Biochemist: Which surface of the target, a DUF4440 domain-containing protein from Bacteroidia, does this 82-residue minibinder cover?

The target sequence is MIRIALILLIAFVSCTPKTNTMTNYQEEVKQTELAFAQMAKESGVAAAFLFFAAEDAVIMRNKQLIKGKVAIQTYFEENANSYRDIELKWHPDKIDVAASGDLAYTYGNYQLINHANGETSEGIFHTVWKRQSDGQWRFVWD

The starting binder is NSEGLSPEERESDARDKKTLEEITALIEASKKDEAAAEEGLRMTREVKAKGNEKLAFFILNRAGAILTDPALFMRWAKAALN

Computed backbone of the complex, before any changes:
């Protein structure tokens, strides 16, 4: 009886969850946001959005919802000149991940710099992230 | 929407669709095959050089959907946009 209980305790300890998985998920989403911002800097806003968008992603532009990666692609194609001289800089101020580890939101401030005329503006971004079947975080709302 | 297209436009769309599928296969292969990457990138640069912006953006969208490596994707973005 006591020896069987000790074996079960050892097996139970061996099956204990790993360290804090919520902190790992928060770090994943933070790194995803930073990679998104870095790609926008290095390869432009269009490239970054098309890499980090989920297939069913939605963005809002000109008071309209643009739904799905094909529509988002068409939007950036049609507006390529508008984004040519635009630099968009941001970082997340808030990262919140659902307990399930597959849904997150981020928000923060962005700076938009128009290098054609030297003007800058600021705003607030809100992004909803969803873990894809391949384990990668992609935005479903931006 | 092929219904509003001339015969010449329909034939061009069919060629572009075929080219997109060929490049899509090369994007998939590029995850593990550098020769596939180089060929797909060469074809993508050719699409851009011919001024076919619509096809270039379809290629970029396929690369974004398929690739998980940001460095490999940025090679495709350079080919499609520059």
């Amino acid at each position: 009886m006591i020896r069987i209980a000790l074996i079960l305790l050892i097996a139970f300890v061996s099956c204990t969850p790993k360290t804090n998985t919520m902190t790992n998920y928060q770090e994943e989403v933070k790194q995803t946001e930073l990679a998104f911002a870095q790609m926008a800097k290095e390869s432009g806003v269009a490239a970054a959005f098309l890499f980090f968008a989920a297939e069913d992603a939605v963005i809002m532009r000109n008071k309209q919802l643009i739904k799905g990666k094909v529509a988002i692609q068409t939007y950036f194609e049609e507006n390529a000149n508008s984004y040519r001289d635009i630099e968009l800089k941001w970082h997340p101020d808030k990262i919140d991940v659902a307990a399930s580890g597959d849904l997150a939101y981020t928000y923060g401030n962005y700076q938009l710099i128009n290098h054609a005329n030297g003007e800058t503006s600021e705003g607030i971004f809100h992004t909803v992230w969803k873990r894809q079947s391949d384990g990668q975080w992609r935005f479903v709302w931006d | 929407n092929s219904e509003g297209l001339s015969p010449e436009e329909r034939e061009s769309d069919a060629r572009d669709k075929k080219t997109l599928e060929e490049i899509t296969a090369l994007i998939e292969a590029s995850k593990k095959d550098e020769a596939a990457a180089e060929e797909g990138l060469r074809m993508t640069r050719e699409v851009k050089a011919k001024g076919n912006e619509k096809l270039a953006f379809f290629i970029l969208n396929r690369a974004g959907a398929i690739l998980t490596d940001p460095a490999l994707f940025m090679r495709w973005a350079k080919a499609a946009l520059n």

Structural biologist: A largely helical face, where the target's Met39, Ala47, Leu50, Phe51 and Phe76 form a nonpolar patch bordered by Lys69, Gln73, Glu77, Gln136 and Arg138. The binder covers it with helices 3 and 4 and the loop between them. All structures and rankings here are computed predictions, not measurements of binding.

Biochemist: How does the binder fare with N61W and D69F?

Structural biologist: Asn61, in helix 3, lies against the target's Lys69 and hydrogen-bonds to its Gln73, while the loop's Asp69 only grazes target Phe51. This mutant scores far below the start. It has no reliable placement on the target. Tryptophan may be too bulky, but either mutation could be responsible.

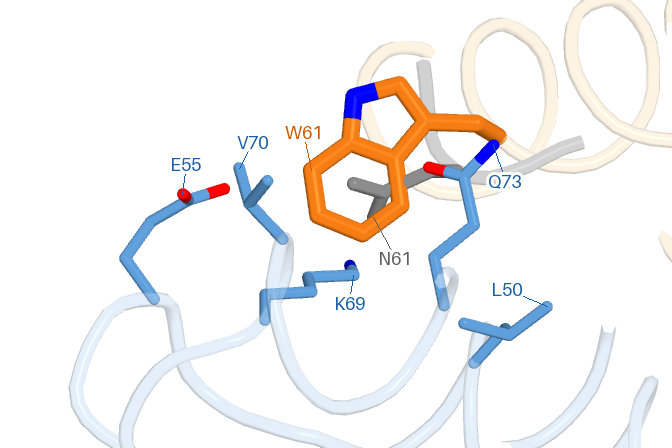
N61W near target Leu50, Lys69 and Gln73, with the old side chain gray, the new one orange and target residues blue. In every panel, a dashed line is a polar contact in that particular model; the text follows the consensus of the predictions, so the two can differ.

Biochemist: What about A65L?

Structural biologist: Ala65, in helix 3, just brushes the target's Glu55, Lys69 and Arg138. Leucine makes a much poorer predicted binder. Its binding mode is uncertain, perhaps because a larger hydrocarbon fits badly among those charged side chains.

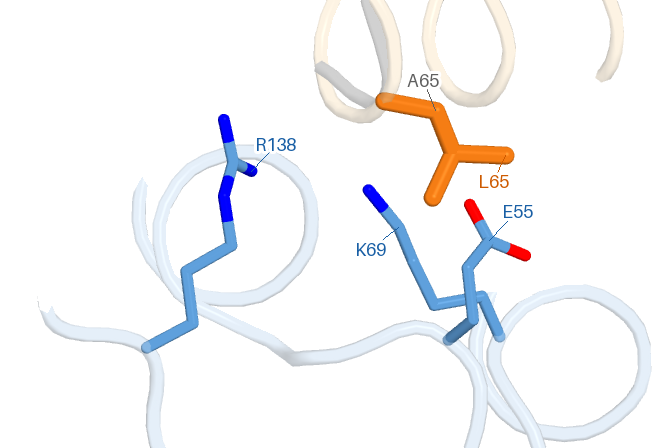
A65L superposed beside target Glu55, Lys69 and Arg138.

Biochemist: And G64M, next door?

Structural biologist: Gly64 makes a backbone hydrogen bond to the target's Arg138. The mutant ranks far worse than the start. No dependable complex emerges, which suggests that helix 3 runs too close to the target here for a long side chain.

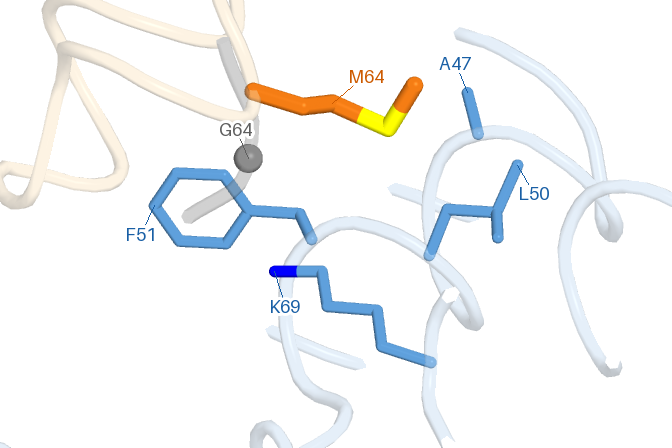
G64M with target Ala47, Leu50, Phe51 and Lys69.

Biochemist: What does T68V do in the loop?

Structural biologist: Thr68 rests against the target's Gln136. Valine comes out behind in the prediction, so the start remains the incumbent. The mutant cannot be placed with confidence. Valine has nearly threonine's shape but no hydroxyl, so this polar rim may prefer a polar partner.

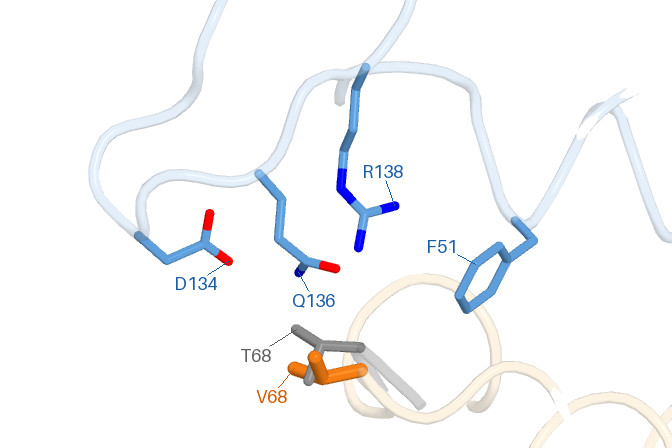
T68V near target Asp134, Gln136 and Arg138.

Biochemist: Suppose N61L is combined with A65V?

Structural biologist: Asn61 has its hydrogen bond to target Gln73, and Ala65 its faint contacts with the charged border. The pair scores above the start and becomes the incumbent. Leu61 nestles among the target's Ala46, Ala47, Leu50, Phe76 and Glu77. Val65 meets target Leu50 and Gln73, and its backbone hydrogen-bonds to Lys69. The binder's Phe57 shifts from Gln73, Phe76 and Glu77 to Ala46 and Ala80. Helix 3 apparently reseats to bury more nonpolar surface, though the two mutations cannot be credited separately.

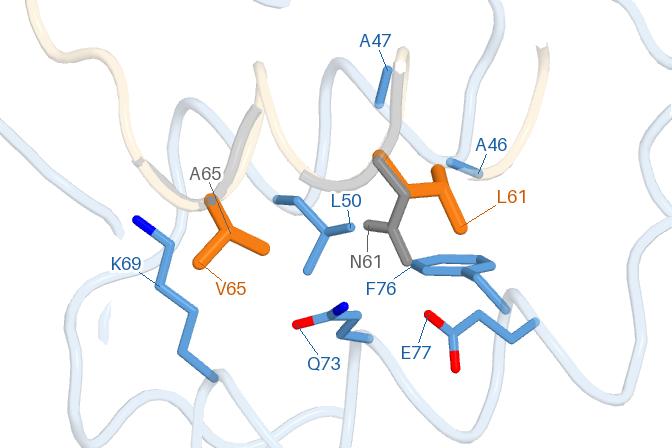
N61L and A65V superposed among target Ala46, Ala47, Leu50, Gln73 and Phe76.

Biochemist: How about S2N with V65A?

Structural biologist: Ser2 makes no lasting contact with the target, and Val65 touches its Leu50, Gln73 and Lys69. This is a better predicted binder, so both mutations are carried forward. Asn2 also stays clear of the interface, Ala65 keeps only Leu50, and binder Phe57 loses target Ala46. The contacts do not explain the gain, but valine is evidently dispensable once Leu61 is present.

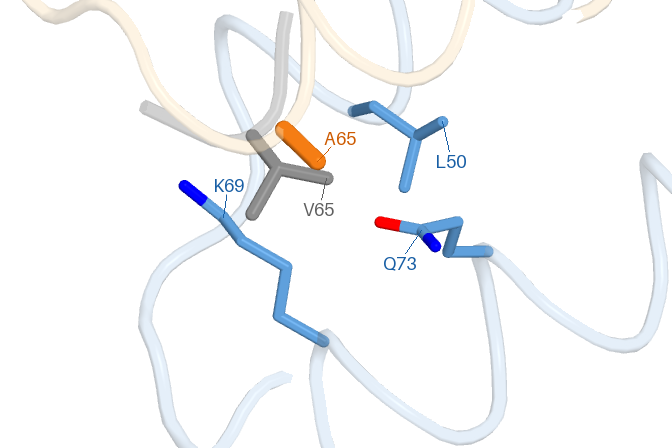
V65A beside target Leu50, Lys69 and Gln73.

Biochemist: What happens with R62A?

Structural biologist: In the incumbent, Arg62 on helix 3 forms a salt bridge with the target's Glu77. The alanine mutant is expected to be a much weaker binder. Its position on the target becomes unclear, plausibly because that charge pair helps hold the helix in register.

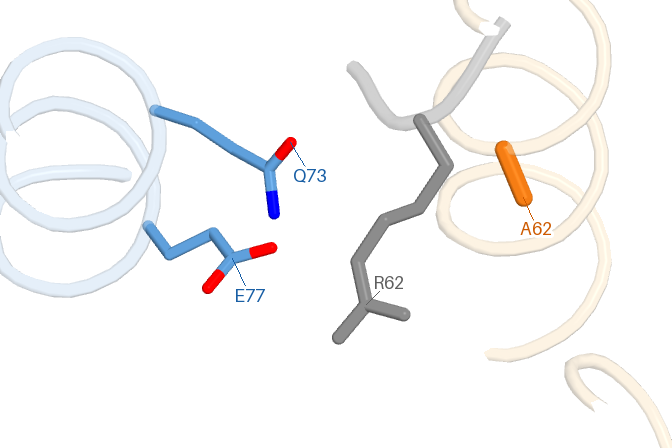
R62A superposed near target Gln73 and Glu77.

Biochemist: And F57M together with L81Y?

Structural biologist: Phe57 in helix 3 leans on the target's Ala80, and Leu81 in helix 4 on its Ser43. The mutant falls far behind in the prediction. Met57 keeps Ala80, while Tyr81 reaches target Glu42 and hydrogen-bonds to the Ser43 backbone. However, binder Leu61 loses target Phe76, and binder Phe73 loses target Ala47. New contacts at the edge may come at the expense of central packing.

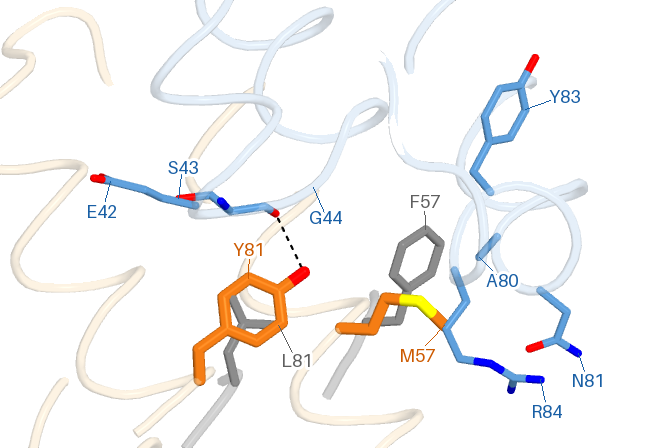
F57M and L81Y with target Glu42, Ser43, Ala80 and Arg84.

Biochemist: What does L60F bring?

Structural biologist: Leu60, in helix 3, sits against the target's Ser43 and Ala47. Phenylalanine ranks far worse than the incumbent. The prediction gives no trustworthy arrangement. Such small target residues let the helices approach closely, probably leaving too little room for a rigid ring.

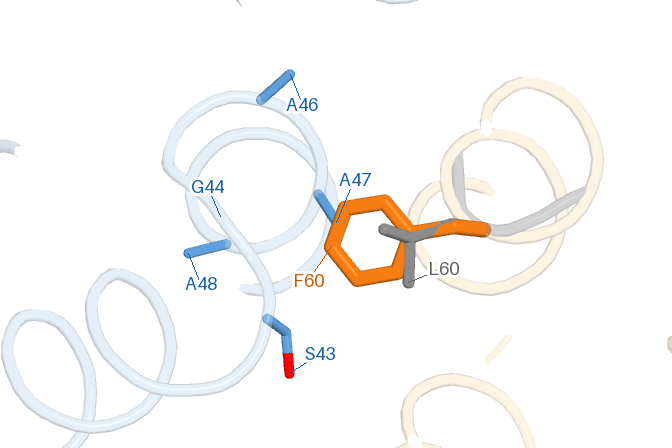
L60F superposed near target Ser43, Gly44 and Ala47.

Biochemist: What if L81Y is paired with F57V?

Structural biologist: Again the old contacts are Leu81 with target Ser43 and Phe57 with target Ala80. This pair also scores far below the incumbent. Tyr81 repeats its Glu42 contact and its hydrogen bond, while Val57 scarcely reaches Ala80. Both mutants add the tyrosine and remove the phenylalanine, so either change could be the costly one. The extra hydrogen bond rescues neither.

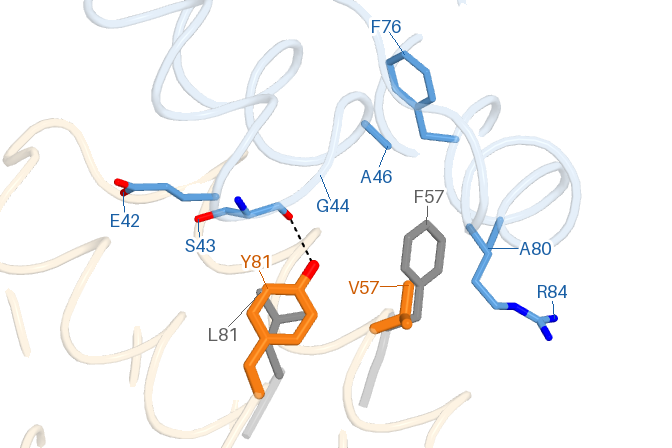
L81Y and F57V with target Glu42, Ser43, Ala46 and Ala80.

Biochemist: How does P70M compare?

Structural biologist: Pro70, at the start of helix 4, touches the target's Phe51. The mutant comes out ahead in the prediction and takes over as the incumbent. Met70 keeps Phe51 and extends to target Met39. A longer, flexible, nonpolar side chain probably covers more of this hydrophobic patch than proline's compact ring can.

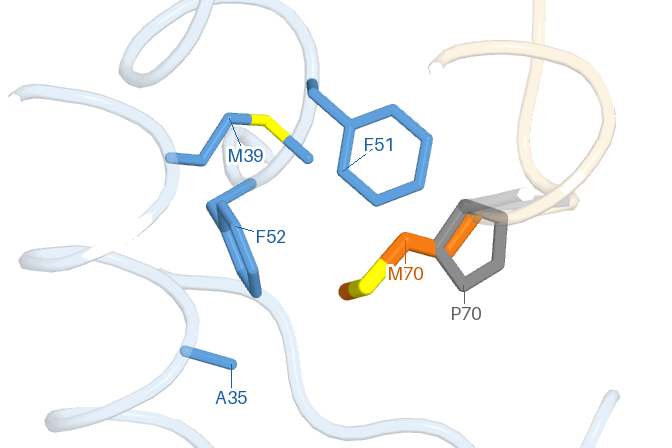
P70M with target Ala35, Met39, Phe51 and Phe52.

Biochemist: And G64A?

Structural biologist: In the incumbent, Gly64 shares a backbone-to-backbone hydrogen bond with the target's Phe51. Alanine is expected to give a stronger binder, and it is kept. Ala64 tucks against target Ala47, Leu50 and Phe51. Binder Phe57 regains target Ala46 and leaves Arg84, while binder Phe73 loses Ala47. A methyl group seems to fill a space too small for methionine, and alanine also favors a helix more than glycine does.

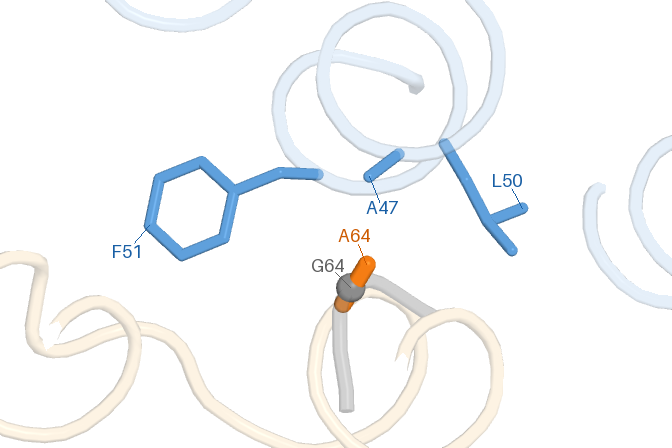
G64A against target Ala47, Leu50 and Phe51.

Biochemist: What comes of L60A with T68D?

Structural biologist: Leu60 contacts the target's Ala47, while Thr68 lies against its Arg138 and makes a backbone hydrogen bond to its Gln136. The result is a far poorer predicted binder. Ala60 hardly reaches Ala47. Asp68 has backbone hydrogen bonds to Gln136 and Arg138, but brings a negative charge close to target Asp134. Lost packing, repulsion or both could account for the drop.

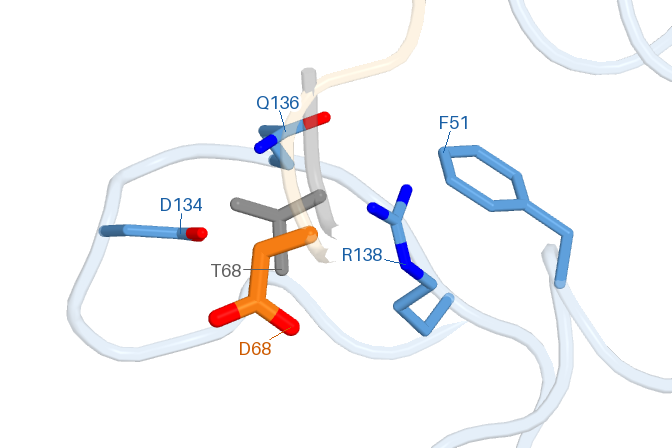
T68D near target Asp134, Gln136 and Arg138.

Biochemist: How about A64S and D69E?

Structural biologist: Ala64 sits among the target's Ala47, Leu50 and Phe51, and Asp69 only skims Phe51. The mutant ranks far worse. Ser64 keeps the same neighbors and adds a hydrogen bond to the Ala47 backbone, while Glu69 stays marginal. Burying a hydroxyl in a nonpolar spot may cost more than that bond repays, although a contribution from D69E cannot be excluded.

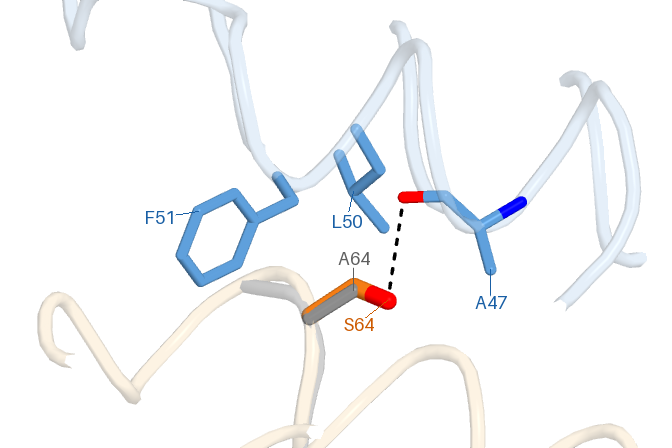
A64S with target Ala47, Leu50 and Phe51.

Biochemist: What about A65Q with F73R?

Structural biologist: Ala65 touches the target's Leu50, and Phe73 in helix 4 lies across its Met39, Ser43 and Phe51. Together the mutations score far below the incumbent. No convincing complex is predicted. Arginine would put a charge on the hydrophobic patch and glutamine could crowd Leu50, but their effects cannot be separated.

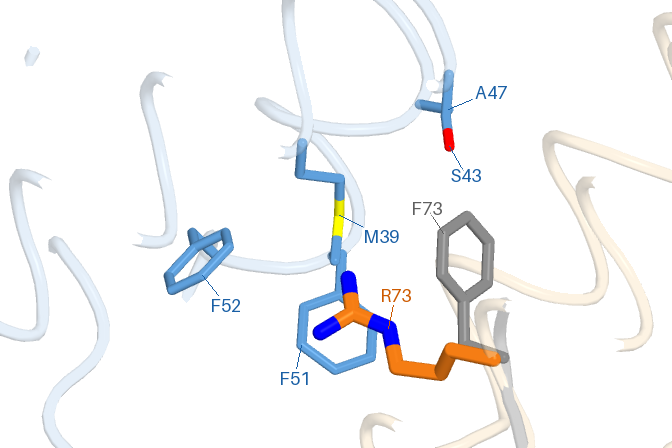
F73R superposed near target Met39, Ser43 and Phe51.

Biochemist: And A64E on its own?

Structural biologist: It replaces the methyl group held between target Ala47, Leu50 and Phe51. This mutant is expected to be a far weaker binder. Its docking is uncertain. Glutamate is both long and charged, which fits the inference that the site is tight and nonpolar.

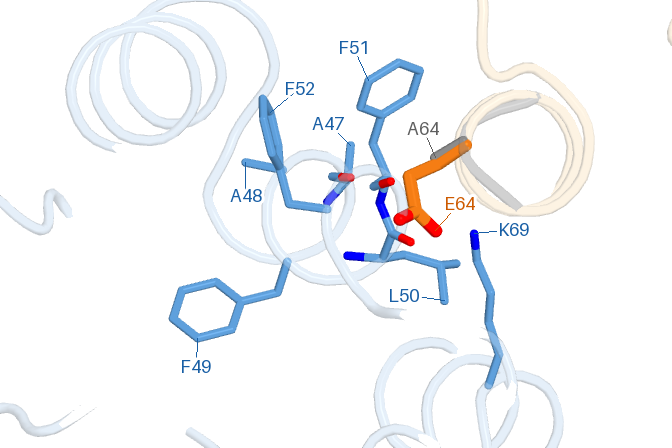
A64E superposed among target Ala47, Leu50, Phe51 and Lys69.

Biochemist: What does A77L do?

Structural biologist: Ala77, in helix 4, has only a glancing contact with the target's Ser43. Leucine comes out behind in the prediction. Leu77 does settle against Ser43, but binder Phe73 loses its own contact there, so the larger side chain may simply displace a useful neighbor.

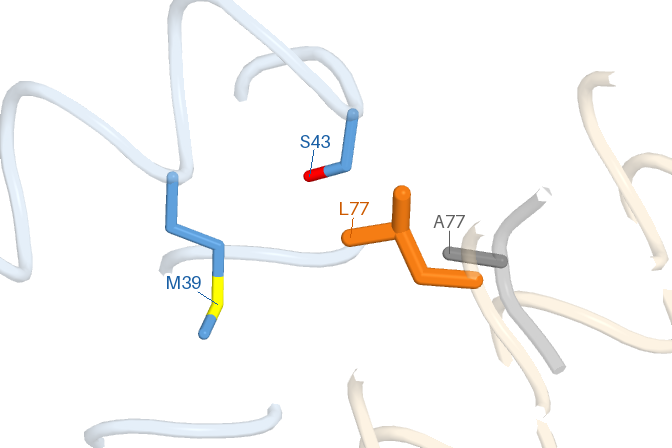
A77L beside target Met39 and Ser43.

Biochemist: Which design is best overall?

Structural biologist: The one carrying S2N, N61L, G64A and P70M. It ranks far better than the start, and its interface is predicted with confidence.

Its sequence is NNEGLSPEERESDARDKKTLEEITALIEASKKDEAAAEEGLRMTREVKAKGNEKLAFFILLRAAAILTDMALFMRWAKAALN

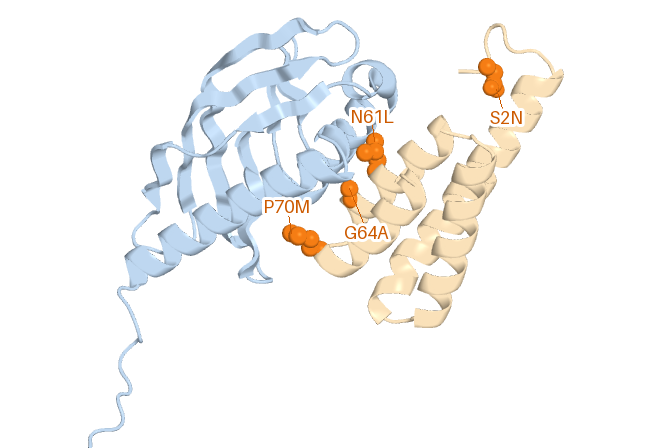
The final complex, with the target pale blue, the binder pale orange and side chains that differ from the start as orange spheres.

Biochemist: So what does this target want from a binder?

Structural biologist: The predictions favor nonpolar side chains sized closely to the surface. On helix 3, binder Leu61 spans the target's Ala46, Ala47, Leu50 and Phe76, with leucine at 60 and phenylalanines at 57 and 58 alongside. Positions 64 and 65 do best with alanine, close against target Leu50. On helix 4, Met70 and Phe73 cover the target's Met39 and Phe51, and Leu81 meets its Ser43.

At the rim, they favor keeping binder Thr68 beside target Gln136 and Arg138. They also favor keeping Arg62, although its salt bridge to target Glu77 appears in an earlier incumbent and is not among the final design's main contacts.

They disfavor a ring at 60, long or charged side chains at 64, and leucine at 65 or 77. Tryptophan at 61, serine at 64, aspartate at 68, arginine at 73 and tyrosine at 81 are also suspect, but each appears only alongside another mutation. An added hydrogen bond or contact is no guarantee of a better prediction when it may disturb the nonpolar center.